# Tuning a minibinder against a bacterial putative acetyltransferase

The target is a putative acetyltransferase from bacteria.

Target sequence: MTSHKYLYPKYENKLNFPNKFSRLIWNFVYIFFFRPFSFPLFNGWRIFLLRLFGAKIGSGCKIHASAKFWAPWNFEVGHRTAIASGVNCYNPGKIIIGNKVAISQYTFLCTATHDYTSRKYPLVTKTITIHDWCWVAADAFISPGITIGQGSIVGARAVVTKDVAPWTVVAGNPAKFIKNRVFKD

Starting binder sequence: MTKEELAADKKKLFELMMDMRFADTAEELEALVAEAKEVYERVKKYSDDFDVFYSAVQDAREELAEQ

Folding the sequences together gives this model.
């Protein structure tokens, strides 16, 4: 273990060269054509750009201009879902969001980590799935590979490190069960 | 209040809270907040599922101010 203190090995990047090129183009488009078009009337324009770069976006969504997307082609969202300001869709892996979901300001959806059990420290991607009718409150952190079950609430500033059961409220760092959400008929 | 009436109010409250995320002006937002508050006051007598109501209102107000 002590031998690794003095080494900073390059982490393994499983992304191919076409993906790097697509991200370069997307970053240019984001800076000049997405982020500056922040007024609500440009919501359709922003969604068009995301779809042009491969995102799958349902109808009636609202996506704030300051939301960040590492790779639009790894982003899927259903109908009438809101992505608030400063939300970081850090999606080298996939982010799949259902219908009628609210992702509140500055929440970090993190689909990648490094495998610290490997000497190369490779990048590992794991899909985040957020099912229908969820509310992820402000400044939350959603770890790679997490599933948030239908109808659940993630409290503000929560750090979610385990899957969230449907119809539950979780909060804290690490996020823990708070109560059942009795919302089904 | 009946079980069916409570379920309908919970659904209405959820939809109003979602609509807040789509408001483009303070006037729109505060109208939605006022309507949602009326429903919340009825629901909270029978259920604590919406304890987060005022937090959600604050989130929506902050989001609008950042536009």
């Amino acid at each position: 273990m002590t031998s690794h203190k003095y080494l900073y090995p390059k982490y393994e990047n499983k992304l191919n060269f076409p993906n790097k090129f697509s991200r370069l183009i997307w970053n240019f488009v984001y800076i000049f054509f997405f982020r500056p078009f922040s007024f609500p009337l440009f919501n359709g324009w922003r969604i068009f750009l995301l779809r042009l770069f491969g995102a799958k976006i349902g109808s009636g969504c609202k996506i704030h201009a300051s939301a960040k997307f590492w790779a639009p082609w790894n982003f899927e969202v259903g109908h009438r879902t809101a992505i608030a300001s400063g939300v970081n869709c850090y999606n080298p892996g996939k982010i799949i969001i259902g219908n009628k979901v609210a992702i509140s300001q500055y929440t970090f959806l993190c689909t990648a980590t490094h495998d610290y059990t490997s000497r190369k420290y490779p990048l590992v991607t794991k899909t985040i799935t957020i099912h229908d009718w969820c509310w992820v409150a402000a400044d939350a952190f959603i770890s790679p590979g997490i599933t948030i079950g239908q109808g659940s609430i993630v409290g503000a500033r929560a750090v979610v490190t385990k899957d969230v059961a449907p119809w539950t409220v979780v909060a804290g760092n690490p996020a823990k069960f708070i109560k059942n959400r009795v919302f089904k008929d | 209040m009946t079980k069916e009436e409570l379920a309908a109010d919970k659904k209405k409250l959820f939809e109003l809270m979602m609509d807040m995320r789509f408001a483009d002006t303070a006037e729109e937002l505060e109208a939605l907040v006022a309507e949602a508050k009326e429903v919340y006051e009825r629901v909270k007598k029978y259920s604590d599922d919406f304890d987060v109501f005022y937090s959600a209102v604050q989130d929506a107000r902050e989001e609008l101010a950042e536009q």

Every structure and every effect on binding here is a prediction model's presumably reasonable guess, not a measurement.

## The third helix and its tail

The first candidate makes two edits to the binder, Val52→Phe and Gln67→His. Val52, in the third helix, rests on the target's Trp135, while Gln67 only grazes target Pro40, Lys62 and His64. By the model, this candidate is far more likely to bind, and it becomes the baseline for the edits that follow. Phe52 reaches target Ile153 as well as Trp135, and His67 lies against target Phe39 and Pro40. Binder Phe14, Met17 and Met18 also close in on Trp135. Broader nonpolar packing probably outweighs two lost hydrogen bonds to target serines, though neither edit can take the credit alone.

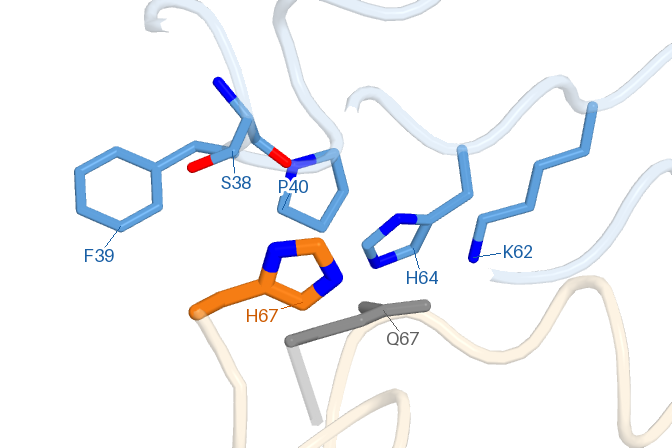
Gln67→His, with the old side chain gray, the new one orange, and target residues including Phe39, Pro40 and His64 blue. Throughout, dashed lines are the polar contacts of just the one model drawn; only those that persist from model to model count as bonds in the text.

Glu63→Met replaces a residue that touches the target's His64 and Ala84 and hydrogen-bonds to its Ser85 backbone. The model finds this far less likely to bind than the baseline. Met63 contacts target Lys62 and Ala84, but the hydrogen bond is gone, as is one from binder Asp59 to target Gln105. Nonpolar contact seems a poor substitute for a polar anchor here.

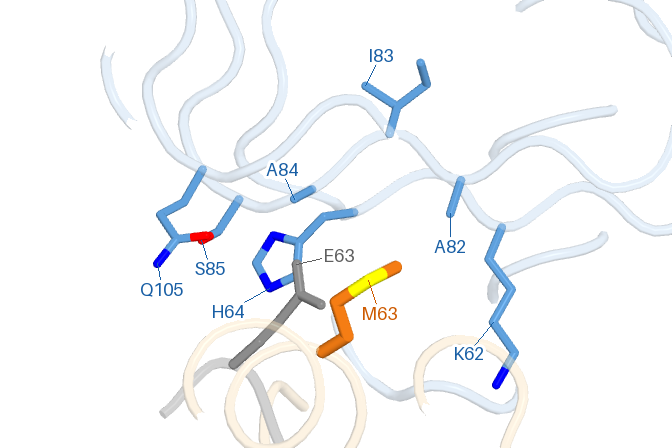
Glu63→Met beside target Lys62, His64, Ala84 and Ser85.

## Along the first and third helices

Ala7→Gln lengthens a first-helix residue that has no steady contact with the target. Predicted binding is about as likely as before, and the baseline stays. Gln7 merely brushes the target's end, from Val182 to Asp185, probably too lightly to matter.

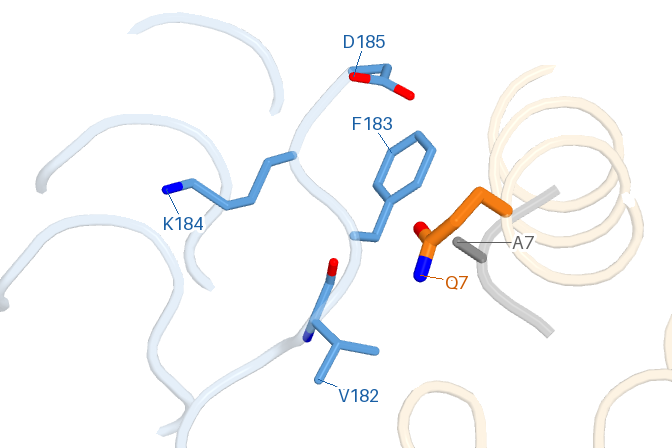
Ala7→Gln near target Val182, Phe183, Lys184 and Asp185.

Phe22→Trp changes a ring that sits against the target's Cys61, Lys62, Arg80 and Ala82. Binding becomes far less likely by the model, which cannot place the binder with confidence. There are no reliable new contacts to read, but the double ring may be too large for this site.

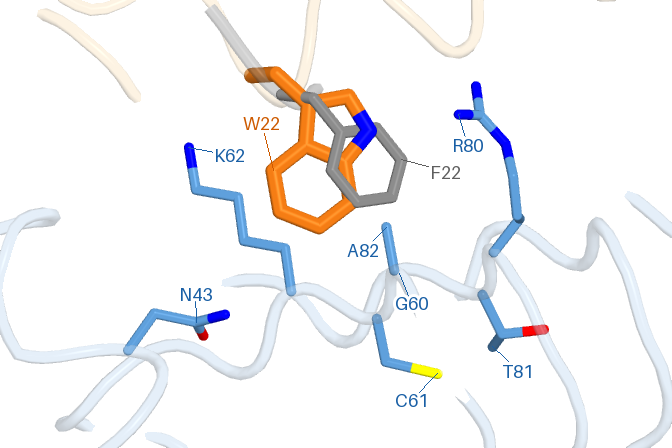
Phe22→Trp with target Cys61, Lys62, Arg80 and Ala82.

The next candidate pairs Arg21→Val with Phe22→Gly. Next to the Phe22 site, Arg21 leans on target Ala82 and Trp135 and makes a backbone hydrogen bond to target Lys62. The model rates the pair far less likely to bind, and the docking is uncertain. Shortening both side chains presumably removes much of the packing, and glycine may loosen the helix, but these effects cannot be separated.

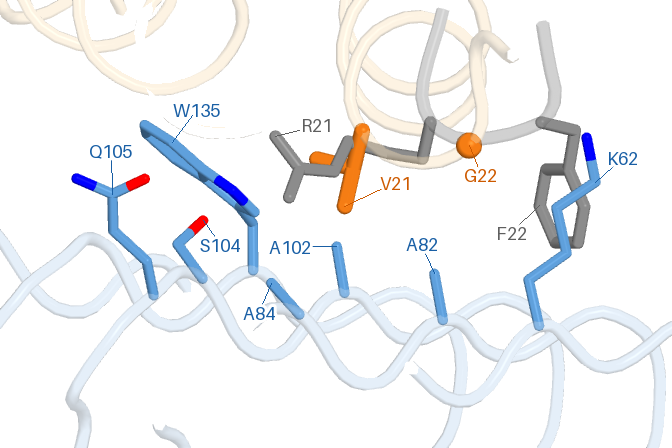
Arg21→Val and Phe22→Gly with target Lys62, Ala82 and Trp135.

Glu63→Leu puts a branched hydrocarbon where glutamate hydrogen-bonds to the target's Ser85 backbone. This candidate is predicted to be far less likely to bind, and no dependable arrangement emerges. Like methionine, leucine cannot replace that bond, which supports the idea that the site needs a polar partner.

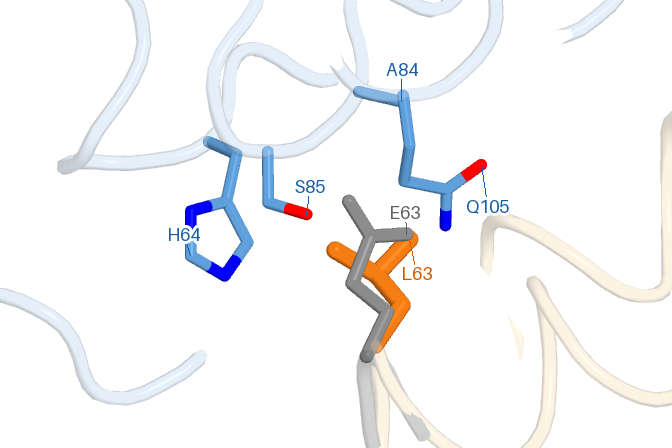
Glu63→Leu, laid onto the baseline's pose, beside target His64, Ala84, Ser85 and Gln105.

Phe22→Tyr adds just a hydroxyl to the ring lying against target Lys62 and Arg80. By the model, binding is far less likely, and the binder's placement becomes unreliable. The site may have neither room for the longer rigid group nor a suitable partner for its polar tip.

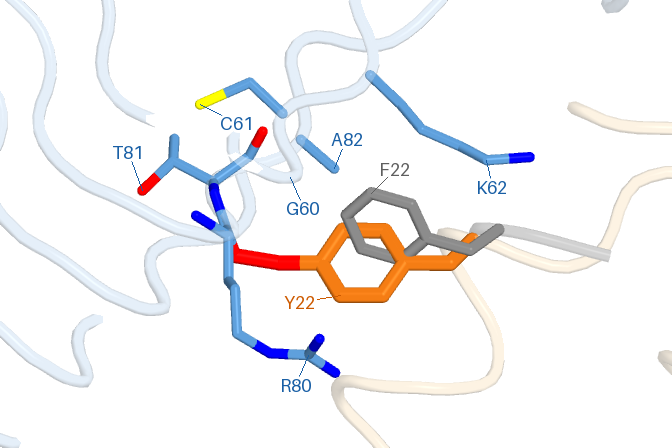
Phe22→Tyr among target Gly60, Cys61, Lys62 and Arg80.

## The loops and their neighbours

Asp24→Ala trims a loop residue that touches the target's Pro40 and forms a salt bridge with its Lys62. The candidate is less likely to bind, according to the model. Ala24 makes no lasting contact, and binder Ala23 loses its backbone hydrogen bond to the same lysine. The charge pair probably helps hold the loop in place.

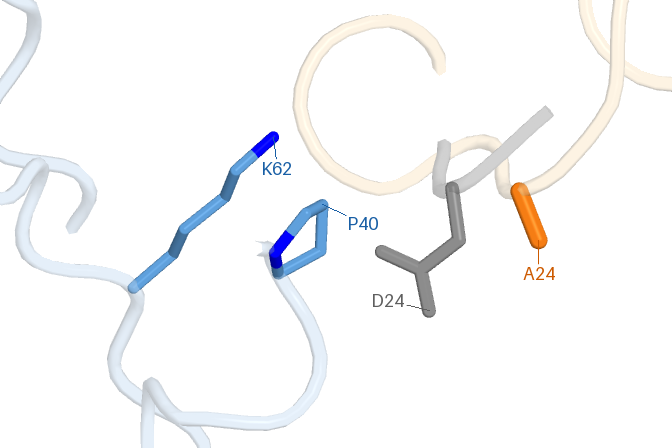
Asp24→Ala beside target Pro40 and Lys62.

Phe22→Gln offers a flexible, polar side chain to the patch formed by target Cys61, Lys62, Arg80 and Ala82. The model judges it far less likely to bind. Gln22 hydrogen-bonds to the backbone of target Gly60, and two hydrogen bonds appear elsewhere, but the ring's packing is lost. Lysine and arginine have long hydrocarbon stems, which may explain why this patch prefers a nonpolar partner despite its charges.

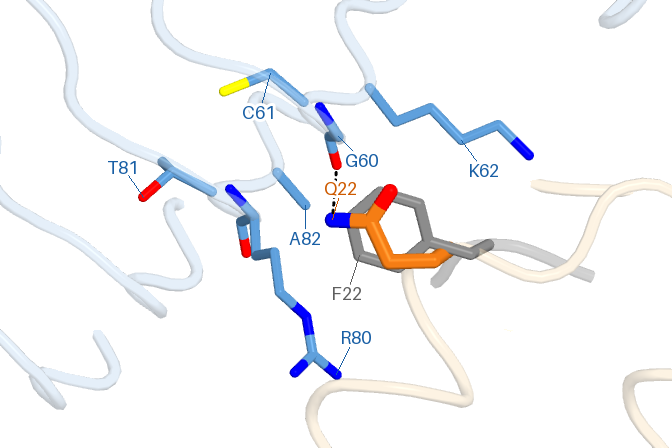
Phe22→Gln with target Gly60, Lys62, Arg80 and Ala82.

In the binder's second loop, Asp48→Ala changes a residue that lies against target Lys179 and pairs with its charge. Binding comes out less likely in the model. Ala48 makes a backbone hydrogen bond to the lysine, which apparently does not repay the lost salt bridge.

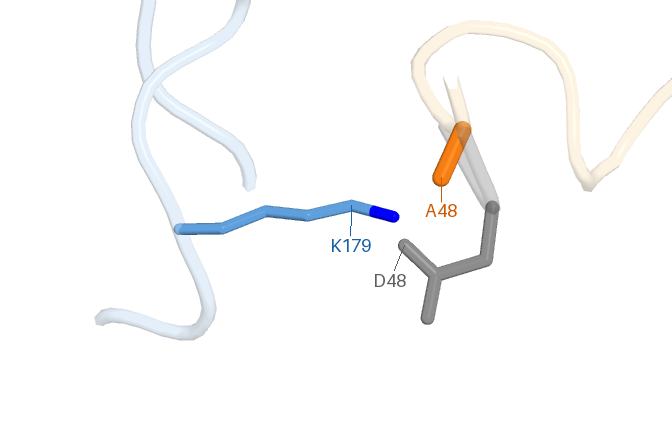
Asp48→Ala next to target Lys179.

His67→Asn alters the tail residue resting on target Phe39 and Pro40. The model sees about the same chance of binding, so the baseline keeps histidine. Asn67 retains Pro40 and trades Phe39 for a hydrogen bond to target His64, seemingly an even exchange.

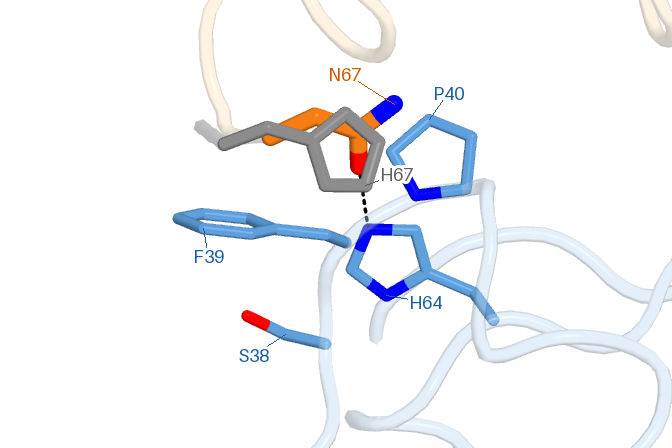
His67→Asn near target Phe39, Pro40 and His64.

## The first helix and its surroundings

Phe14→Val shrinks a side chain spread across the target's Trp133, Cys134 and Trp135. By the model, this candidate is far less likely to bind, and its position on the target is unresolved. Valine is probably too short to cover this aromatic surface, and it also suits helices less well.

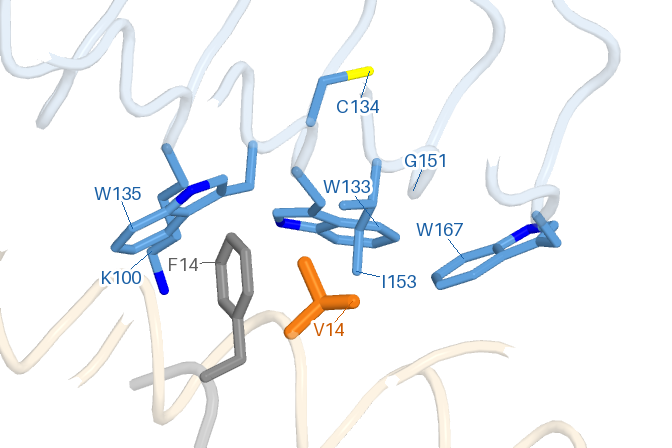
Phe14→Val with target Trp133, Cys134 and Trp135.

Lys10→Gln neutralizes a residue that only skims target Val182. The model finds the candidate more likely to bind, and Gln10 joins the baseline. It touches target Val182 and Phe183 only lightly, so the contacts do not explain the gain. Removing a positive charge near target Arg181 is one possible reason.

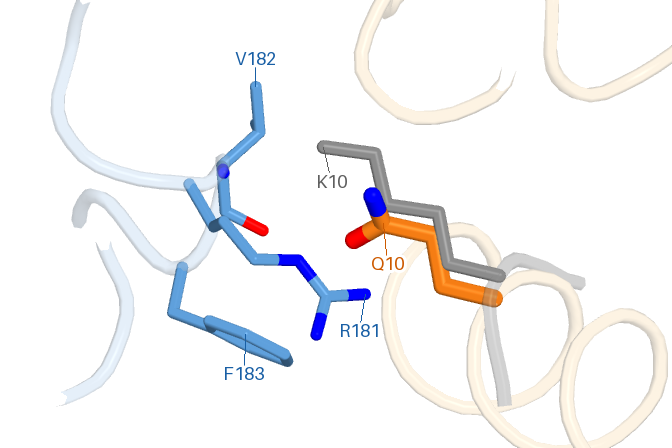
Lys10→Gln near target Arg181, Val182 and Phe183.

Lys11→Tyr and Glu66→Leu come together. Lys11 lies on the target's Trp133, and Glu66 hydrogen-bonds to its Ser85. The predicted likelihood of binding is essentially unchanged, and neither edit is kept. Tyr11 adds contact with target Phe183, while Leu66 gives up the hydrogen bond and binder Glu63 gains bonds to target Ser85 and Gln105. Gains and losses may cancel.

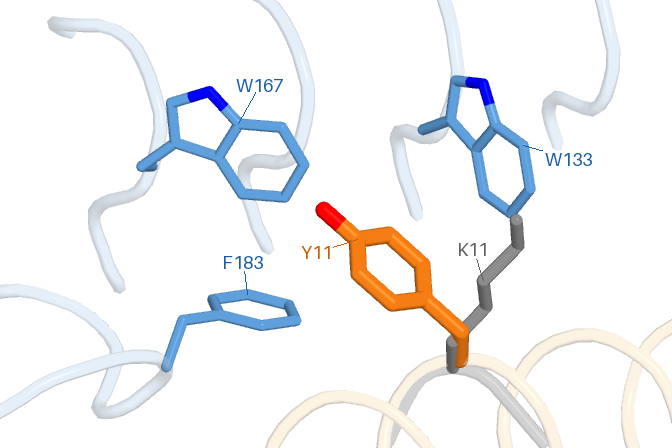
Lys11→Tyr beside target Trp133, Trp167 and Phe183.

Gln10→Trp places a large ring where glutamine grazes target Val182 and Phe183. Binding is far less likely, by the model. Trp10 settles against target Trp167 and Phe183, but binder Lys11 leaves target Trp133, and binder Phe14 leaves target Cys134 and Trp135. The new contact at the rim appears to cost more valuable packing at the centre.

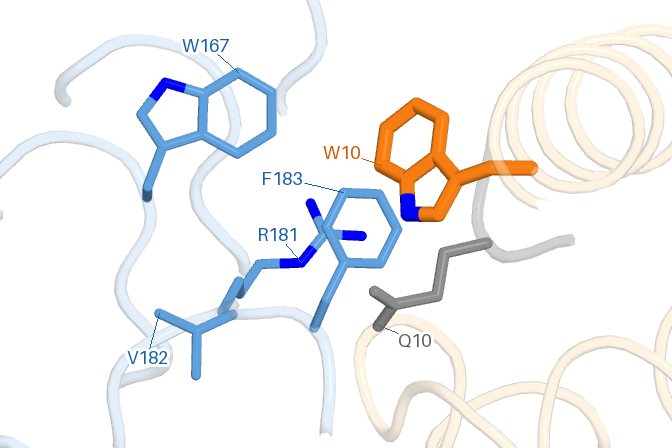
Gln10→Trp with target Trp167, Val182 and Phe183.

Another candidate combines Met17→Gln with Tyr46→Leu. Met17 touches target Trp135, while Tyr46, in the second helix, just reaches target Val182. The model considers the pair less likely to bind. Neither new residue holds a steady contact, and although binder Arg21 and Asp51 gain interactions, the first helix loses contacts with target Trp133, Cys134 and Phe183. Thinner nonpolar packing is a plausible cause, but either edit could be responsible.

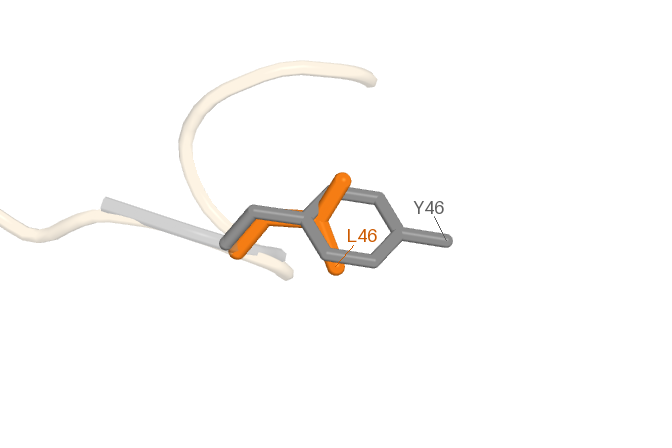
Tyr46→Leu, with the old binder laid onto the new pose and no target residue close enough to draw.

Lys11→Gln is tried with Ala23→Trp. Lys11 rests on target Trp133, and Ala23 makes a backbone hydrogen bond to target Lys62. This combination is far less likely to bind in the model's view. Trp23 reaches target Pro40, but both original contacts disappear, along with the bond from binder Glu66 to target Ser85. The bulky ring may displace the loop, though the loss at position 11 could also contribute.

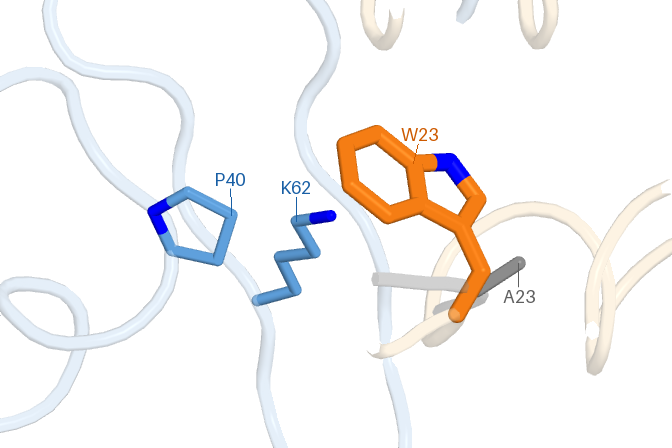
Ala23→Trp beside target Pro40 and Lys62.

Phe22→Met swaps the ring against target Cys61, Lys62, Arg80 and Ala82 for a flexible, nonpolar chain. By the model, the candidate is more likely to bind, and it becomes the baseline. Met22 keeps three of those contacts and exchanges Cys61 for target Thr81, while binder Arg21 gains a hydrogen bond to target Gln105. Methionine probably moulds to the patch better than a rigid ring, while supplying the nonpolar surface that glutamine lacks.

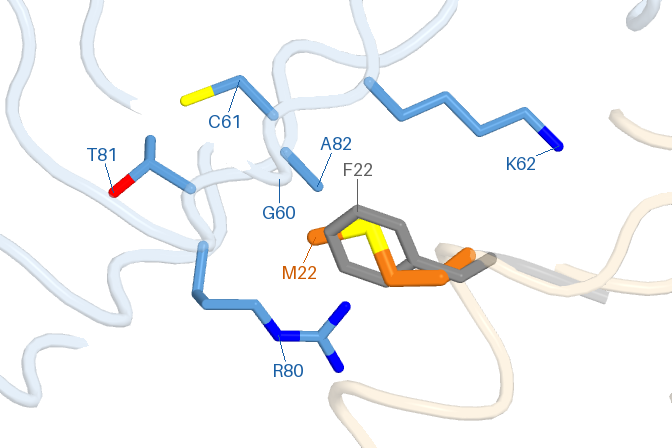
Phe22→Met among target Lys62, Arg80, Thr81 and Ala82.

## The whole interface

The best-ranked design carries Lys10→Gln, Phe22→Met, Val52→Phe and Gln67→His, and by the model it is far more likely to bind than the start.

Final binder sequence: MTKEELAADQKKLFELMMDMRMADTAEELEALVAEAKEVYERVKKYSDDFDFFYSAVQDAREELAEH

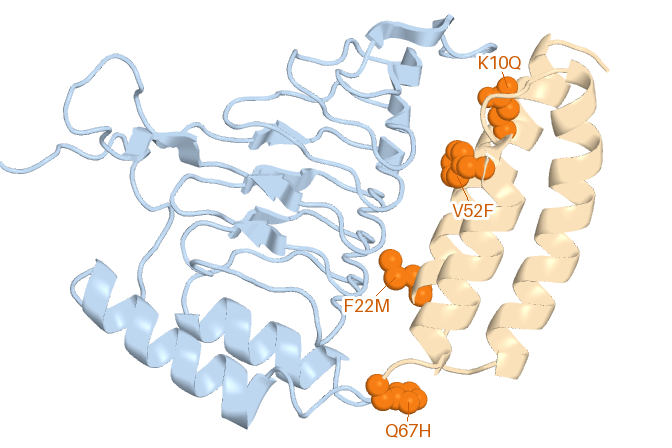
The final complex, with the target pale blue, the binder pale orange, and side chains that differ from the start as orange spheres.

The predictions favor broad nonpolar cover over the target's Trp135 and its neighbours, supplied by binder Phe14, Met17, Met18 and Phe52, with Arg21 alongside. Among these, the evidence is clearest for the large ring at position 14, the only one edited alone. At binder position 22, against target Lys62, Arg80 and Ala82, they favor a moderately sized nonpolar side chain: methionine first, then phenylalanine, with tryptophan, tyrosine and glutamine far behind.

Around this core, they favor keeping three acidic binder residues: Asp24 for target Lys62, Asp48 for target Lys179, and Glu63 for the target's Ser85 backbone. Binder position 10 does best with neutral glutamine, while positions 7 and 67 tolerate the single edits tried. The changes to avoid are nonpolar replacements of those acidic anchors, trimming of the core, and bulk at the rim that disturbs the central contacts.